# Fitting a minibinder to a PepSY-like domain from Methylomonas

The chemical problem at this site is that nonpolar side chains lie among charged and polar ones, on a surface built from strands, loops and helices. A binder has to displace water from that mixture without leaving buried polar groups short of partners. The target is the beta-lactamase-inhibitor-like PepSY-like domain-containing protein from Methylomonas. All structures and outcomes here are a model's predictions, plausible but not verified by experiment.

Target sequence: MHQLVAPLIVAALTMWITNTSATETITVPDKVRTNVLKRHPQAEELKATGNEVHFKNPLLAISYKTVEGDTKMELFRNNGALFTNKMALEAPSEGLPPELKKALTEQFPGGQIKKAELIVNPNGIGEEYEIHVDVGGTLWHVAGTDNGEITEKIKD

Starting minibinder, 64 residues: MVKYFIRIYLERENDDKVYLYLRIRPIDEDGDEDEIFFRLRIYNAKDFEKKLKYVLEFILDFII

The two are predicted to dock like this:
């Protein structure tokens, strides 16, 4: 009993520190926090999840939970203005462009689409899809366009 | 004071492509501002329902 507790504590602490370091290195700017809380006064777990580039725009990715329990993912400009959000596709393979589904089938034969999110370009043309594809137990993170171009693929 | 002209509409571009558009034009006391728009491709009726709900949520999140 005591030996199992000691190894488990060390492993849990290591994982916690790793996740905390990645999260704690990015502070939610006050203007962004104010924007989110004005729209969702009861939002919980508001945090910056990272810096991202979409449609050539450097953006801060923010996540939070609504009172309904939904997780929201929003993208903010450097000046604190809301740029767009990530829209989860409930039936991910059905919500993808046919051209992109064809490309995914060709590059990931036998793959299963587990998750997909849409990012729409505000004031511009184009849609960007972020997709999780499971190929025989291996998870791939894929980015693609509405024209069927795969622009990024990263093995988990 | 800022006013918003908001348009939501569907457009068929060809036999295979239907698009849902959201257009938001903010207007302040000094005149018109640049229009903000989204274009979302619609693949079926269930997809339309979901994307319309997201468009409405975006309007509230953006202007409120």
């Amino acid at each position: 009993m005591h030996q199992l507790v000691a190894p488990l504590i060390v492993a849990a602490l290591t994982m916690w520190i790793t996740n905390t370091s990645a999260t704690e290195t990015i502070t939610v700017p006050d203007k962004v926090r104010t924007n989110v809380l004005k729209r969702h006064p009861q939002a919980e777990e508001l945090k910056a999840t990272g810096n991202e580039v979409h449609f050539k725009n450097p953006l801060l990715a923010i996540s939070y939970k609504t009172v309904e329990g939904d997780t929201k993912m929003e993208l903010f400009r450097n000046n604190g203005a809301l740029f767009t959000n990530k829209m989860a596709l409930e039936a991910p393979s059905e919500g993808l462009p046919p051209e992109l589904k064809k490309a995914l089938t060709e590059q990931f034969p036998g793959g299963q689409i587990k998750k997909a999110e849409l990012i729409v370009n505000p004031n511009g043309i184009g849609e960007e899809y972020e997709i999780h594809v499971d190929v025989g137990g291996t998870l791939w993170h894929v980015a693609g366009t509405d024209n069927g171009e795969i622009t990024e693929k990263i093995k988990d | 004071m800022v006013k918003y002209f908001i348009r939501i509409y569907l457009e068929r571009e060809n036999d295979d492509k239907v698009y849902l558009y959201l257009r938001i034009r903010p207007i302040d006391e000094d005149g018109d501002e640049d229009e903000i728009f989204f274009r979302l491709r619609i693949y079926n009726a269930k997809d339309f329902e979901k994307k319309l709900k997201y468009v409405l949520e975006f309007i509230l999140d953006f202007i409120i």

Each step made one change to the baseline, meaning the best design up to that point.

## Step 1: Phe38Thr

Binder Phe38, in the third strand, was changed to threonine. It had no dependable contacts, because the starting design could not be placed on the target with confidence.

The variant was neither a better nor a poorer predicted binder, and the baseline stayed. Its placement was still uncertain, so the comparison said little about this position.

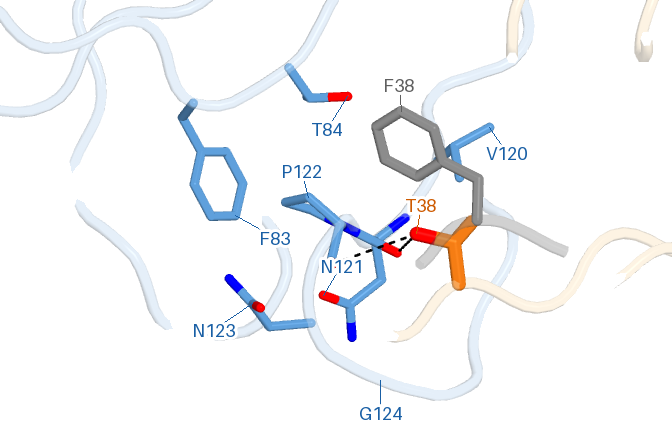
Phe38Thr near target Val120, Pro122 and Gly124, with the old side chain in gray, the new one in orange and target residues in blue. These views use one predicted model apiece and draw its polar contacts as dashes; the text goes by what most predictions agree on, which may be fewer bonds.

## Step 2: Asp61Gly

Asp61, near the end of the binder's helix, became glycine. With the docking unresolved, the aspartate had no known partner.

This gave a better predicted binder, which became the baseline. The backbone of Gly61 hydrogen-bonded to target Asn35. Removing a charged side chain may have let the helix approach more closely, or glycine's flexibility may have suited the helix end.

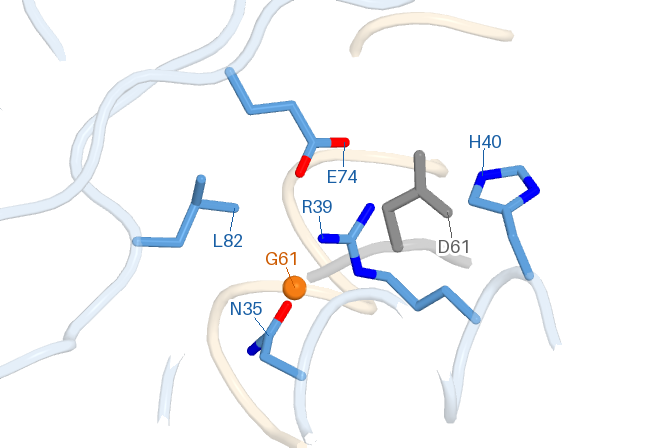
Asp61Gly with target Asn35, Arg39, His40, Glu74 and Leu82.

## Step 3: Phe62Asp

The next residue of the helix, Phe62, only grazed target Leu82. It was replaced with aspartate.

The result was an equally good predicted binder and was not kept. Asp62 brushed the target's Arg39. Binder Phe37 gained a backbone hydrogen bond to target Asn123 but lost those with Pro122 and Gly124, and binder Ile36 lost contact with Pro122. Position 62 seemed too peripheral for its chemistry to matter much.

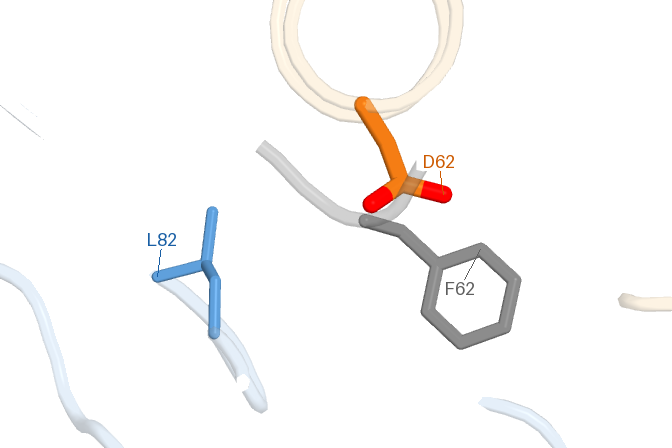
Phe62Asp with target Leu82.

## Step 4: Leu40Glu

Leu40, in the binder's third strand, rested against target Val120 and was changed to glutamate.

A poorer predicted binder resulted, and the change was dropped. The complex no longer had a reliable arrangement. A carboxylate is costly to strip of water, and a valine offers it nothing in return, which probably explains the loss.

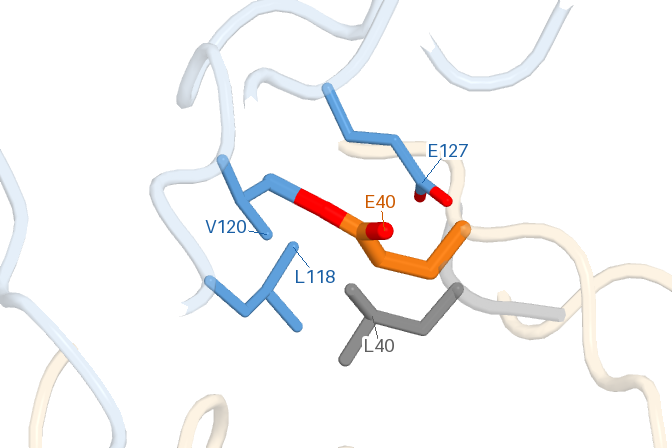
Leu40Glu with target Leu118, Val120 and Glu127.

## Step 5: Lys53Arg

Lys53 in the binder's helix sat near target Lys72, one positive charge beside another. It became arginine.

The variant was a comparable predicted binder, so lysine stayed. Arg53 made no consistent contact with the target. The change preserved the charge, and any repulsion it relieved was presumably small.

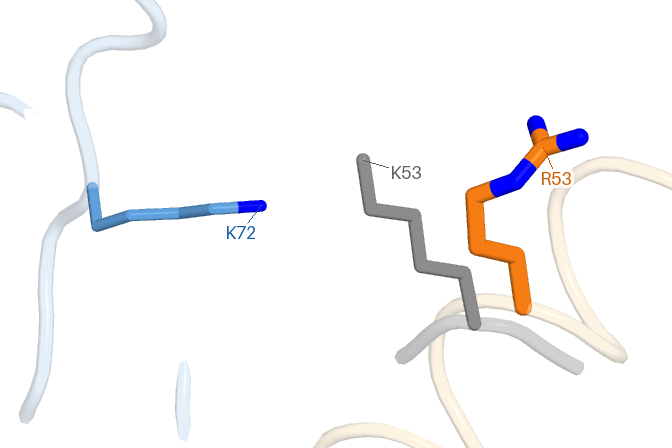
Lys53Arg with target Lys72.

## Step 6: Arg39Lys

The binder's Arg39, in the third strand, lay against target Ile125 and was changed to lysine.

As a predicted binder, this was about level with the baseline, which was retained. Lys39 only skimmed target Ile125 and Glu127, and binder Phe37 lost its backbone hydrogen bond with target Gly124. Another long, positive side chain appeared to be an adequate substitute.

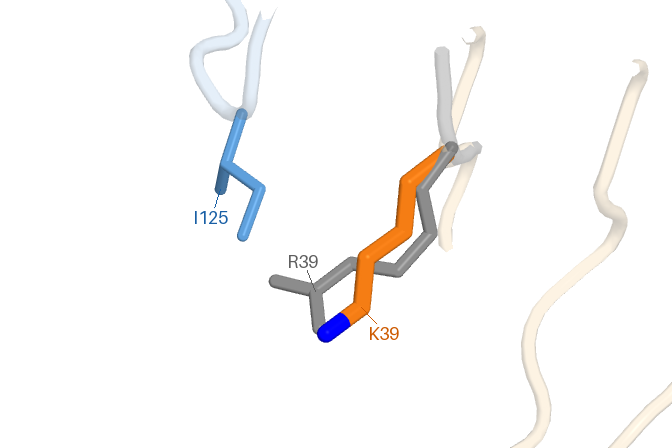
Arg39Lys with target Ile125.

## Step 7: Phe38Met

In the current baseline, binder Phe38 leaned on target Val120 and Pro122. It was replaced with methionine.

This made a far better predicted binder and was carried forward. Met38 touched the same residues, while the backbone of binder Glu35 gained a hydrogen bond to target Asn123. The side chain's partners alone did not explain so large a gain. A slender, flexible methionine may have fitted where a rigid ring was awkward, letting the strand settle against the target's loop.

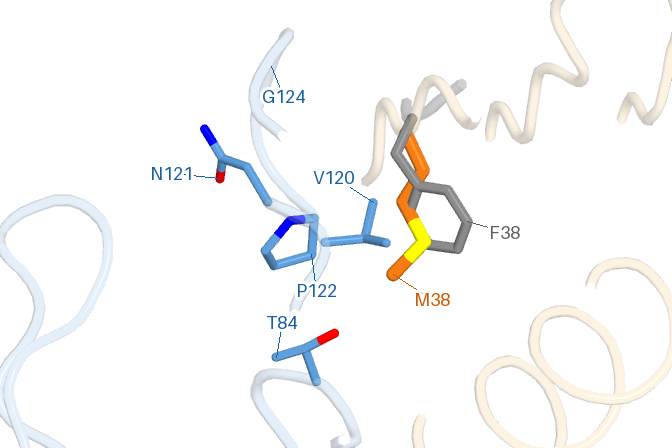
Phe38Met with target Thr84, Val120, Asn121, Pro122 and Gly124.

## Step 8: Glu35Ile

Binder Glu35, early in the third strand, reached target Asn123 through its backbone. It became isoleucine.

The design was an equivalent predicted binder, and the baseline stood. Ile35 made the same hydrogen bond. Since that interaction used the main chain, exchanging a charged side chain for a nonpolar one probably left it undisturbed.

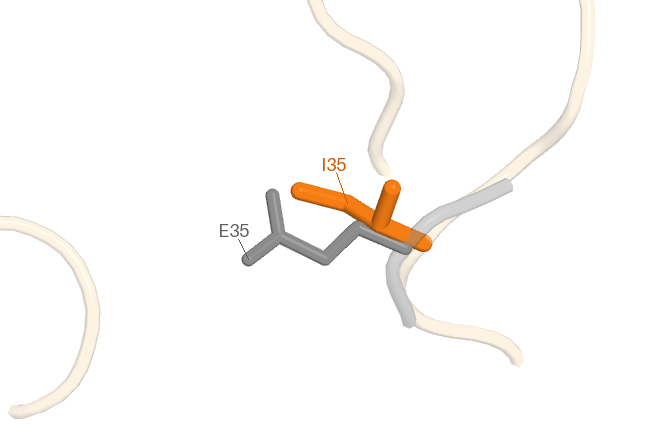
Glu35Ile, with no target residue close enough to be drawn.

## Step 9: Arg39Met

By now the binder's Arg39 both touched target Ile125 and formed a salt bridge with target Asp146. It was changed to methionine.

The variant was a poorer predicted binder and was set aside. Met39 still met Ile125, and binder Tyr54 gained a hydrogen bond to the backbone of target Val120, but the salt bridge was gone. Lysine had been tolerated earlier, so the missing positive charge was the likely cause.

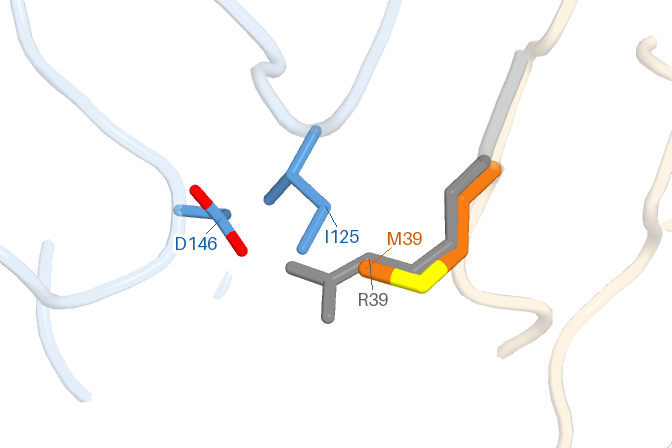
Arg39Met with target Ile125 and Asp146.

## Step 10: Glu57Tyr

Glu57 in the binder's helix formed a salt bridge with the target's Arg39 and a hydrogen bond with His40, while lying near the like-charged Glu74. It was replaced with tyrosine.

This produced a similar predicted binder and was not adopted. Tyr57 lay along target Lys72 and hydrogen-bonded to it. Binder Lys51 moved from target Met87 to Leu118 and Glu127, binder Tyr54 gained a backbone hydrogen bond to Asn85, and binder Phe58 lost Leu82. The gains and losses apparently balanced.

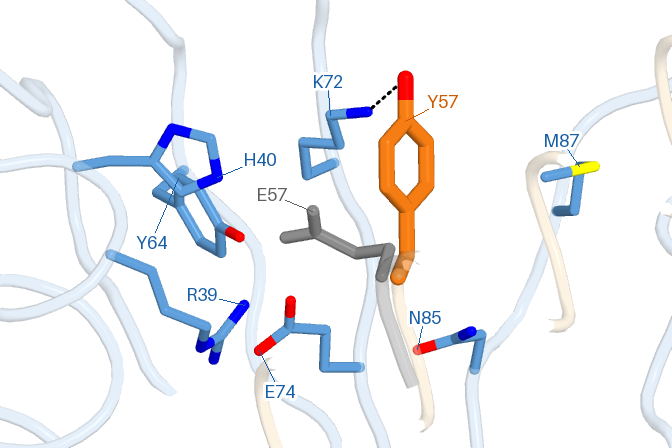
Glu57Tyr with target Arg39, His40, Lys72 and Glu74.

## Step 11: Ile36Leu

Binder Ile36, in the third strand, sat against target Pro122 and was changed to its isomer, leucine.

The outcome was a far poorer predicted binder, so isoleucine remained. Leu36 still touched Pro122, but binder Glu35 lost its backbone hydrogen bond to target Asn123. Isoleucine branches at the beta carbon and favors strand geometry, so it may have held this segment in position better.

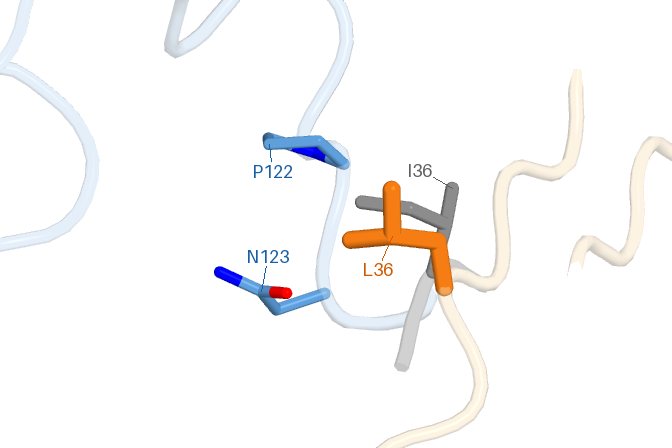
Ile36Leu with target Pro122 and Asn123.

## Step 12: Arg39Val

The binder's Arg39, with its contact to target Ile125 and salt bridge to Asp146, became valine.

Valine made the design a poorer predicted binder and was discarded. Like methionine, it kept the Ile125 contact but could not pair with Asp146. A similar result from long and short nonpolar side chains pointed to charge more than size.

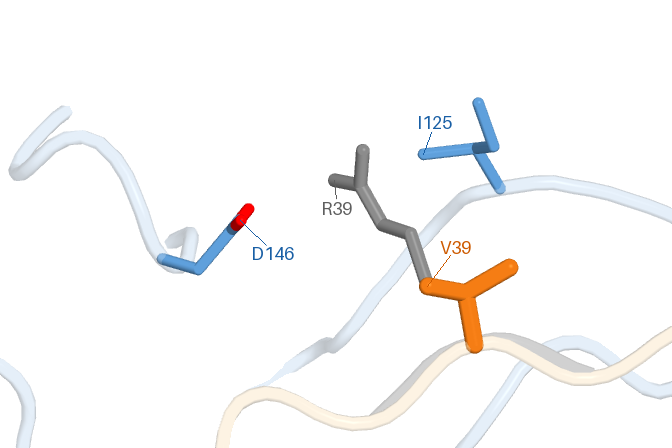
Arg39Val with target Ile125 and Asp146.

## Step 13: Met38Leu

Binder Met38, nestled against target Val120 and Pro122, was replaced with leucine.

This was a much poorer predicted binder, and methionine stayed. Leu38 touched the same residues, but the strand's contacts shifted. Binder Ile36 and Phe37 moved against target Asn123, with Phe37 hydrogen-bonding to it. Phe37 lost its backbone pairing with Pro122 and Gly124, and binder Glu35 lost its bond to Asn123. Leucine and phenylalanine both branch at the gamma carbon, which suggested that this spot suits an unbranched chain.

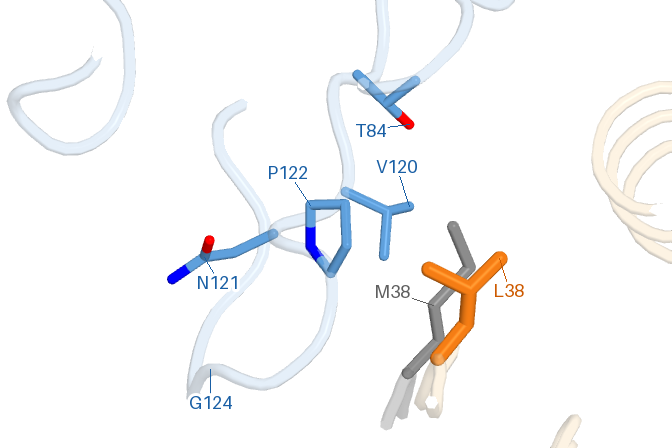
Met38Leu with target Thr84, Val120, Asn121, Pro122 and Gly124.

## Step 14: Tyr54Met

Tyr54 in the binder's helix hydrogen-bonded to target Thr84 and the backbone of Asn85, and pressed against Asn85, Met87 and Val120. It was changed to methionine.

The variant was about as good a predicted binder, leaving the baseline in place. Met54 kept its packing with Asn85 and Val120 but lost the other interactions. Binder Glu57 gained contact with target His40, and binder Phe58 lost Pro122. Filling the space may have mattered more than the tyrosine's hydrogen bonds.

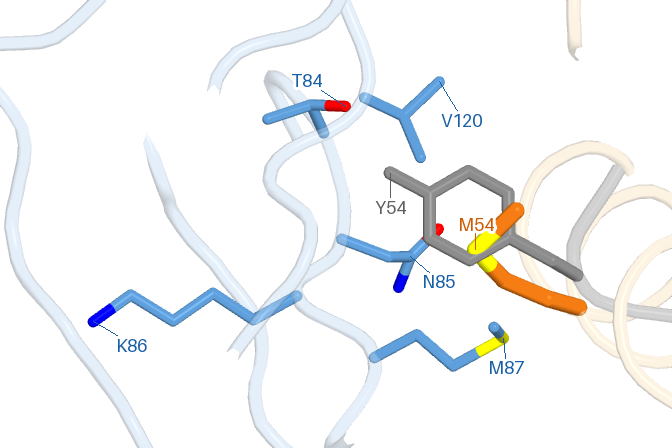
Tyr54Met with target Thr84, Asn85, Met87 and Val120.

## Step 15: Glu35Asp

Binder Glu35, whose backbone hydrogen-bonded to target Asn123, was shortened to aspartate.

The design became no better or poorer a predicted binder, and glutamate was kept. Asp35 preserved the bond, as isoleucine had, supporting the idea that this position contributed mainly through its backbone.

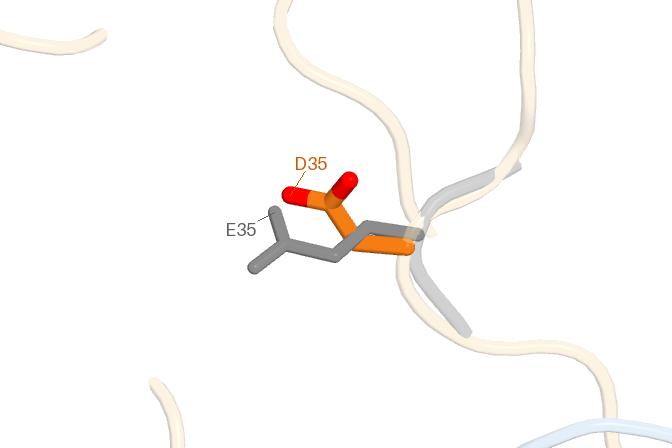
Glu35Asp, with no target residue near enough to appear.

## Step 16: Lys50Phe

Lys50 in the binder's helix formed a salt bridge with target Glu90. It was replaced with phenylalanine.

A better predicted binder emerged and became the baseline. Phe50 settled against target Met87, Ala88, Leu89 and Leu118. Binder Lys51 left Met87 to touch Leu118, form a salt bridge with Glu127 and hydrogen-bond to Tyr129, while binder Glu57 lost its links to target Arg39 and His40. Covering a nonpolar patch was probably worth more than the lysine's salt bridge, although the neighboring rearrangements may have contributed.

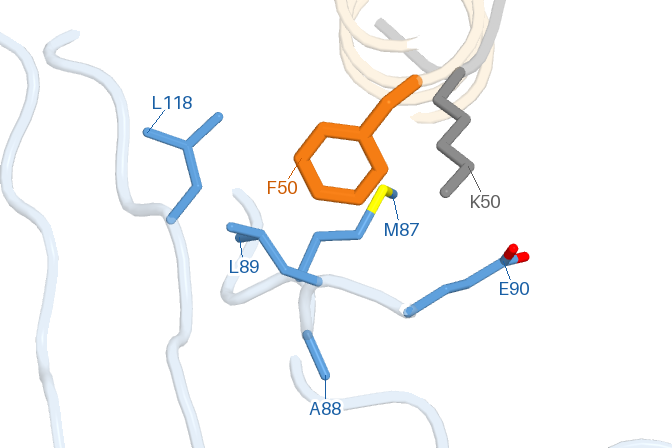
Lys50Phe with target Met87, Ala88, Leu89, Glu90 and Leu118.

## The resulting design

The best design was Phe38Met+Lys50Phe+Asp61Gly. It was a far better predicted binder than the start, with a confidently modelled interface.

Final sequence: MVKYFIRIYLERENDDKVYLYLRIRPIDEDGDEDEIFMRLRIYNAKDFEFKLKYVLEFILGFII

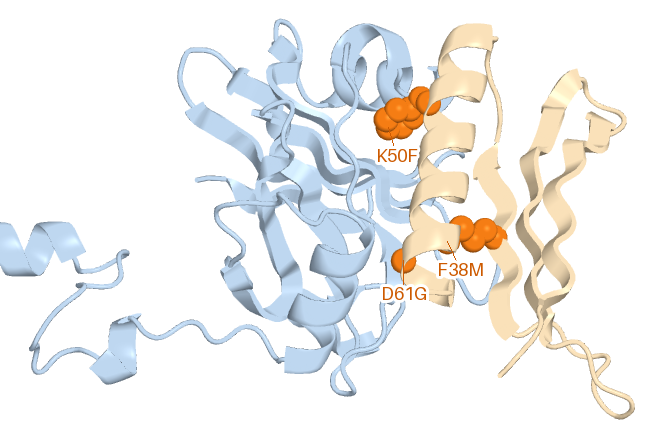
The whole final complex, with the target in pale blue, the binder in pale orange and side chains that differ from the start as orange spheres.

## What this target wants from a binder

The predictions favored a strand laid against the target loop from Pro122 to Gly124, held by backbone hydrogen bonds from binder positions 35 and 37. Side-chain shape mattered greatly beside these bonds: isoleucine was preferred at 36 and methionine at 38, with leucine heavily penalized at both. Leucine did suit binder position 40, against target Val120. A positive side chain was favored at binder position 39, although its salt bridge to Asp146 was absent from the final model.

On the binder's helix, the predictions favored phenylalanine at 50, over the patch around target Met87 and Leu118, and glycine at 61, near target Asn35. Position 54 accepted tyrosine or methionine. Binder Arg41, Tyr43, Lys51, Phe58 and Ile64 also contacted the target in the final model, but they were never varied, so their requirements remained unknown.

Binder positions 35, 53, 57 and 62 tolerated the substitutions tried. The changes the predictions disfavored were an acid at binder position 40, a nonpolar side chain at 39, and seemingly conservative swaps at 36 and 38 that kept the hydrophobic contact but disturbed the backbone hydrogen bonds.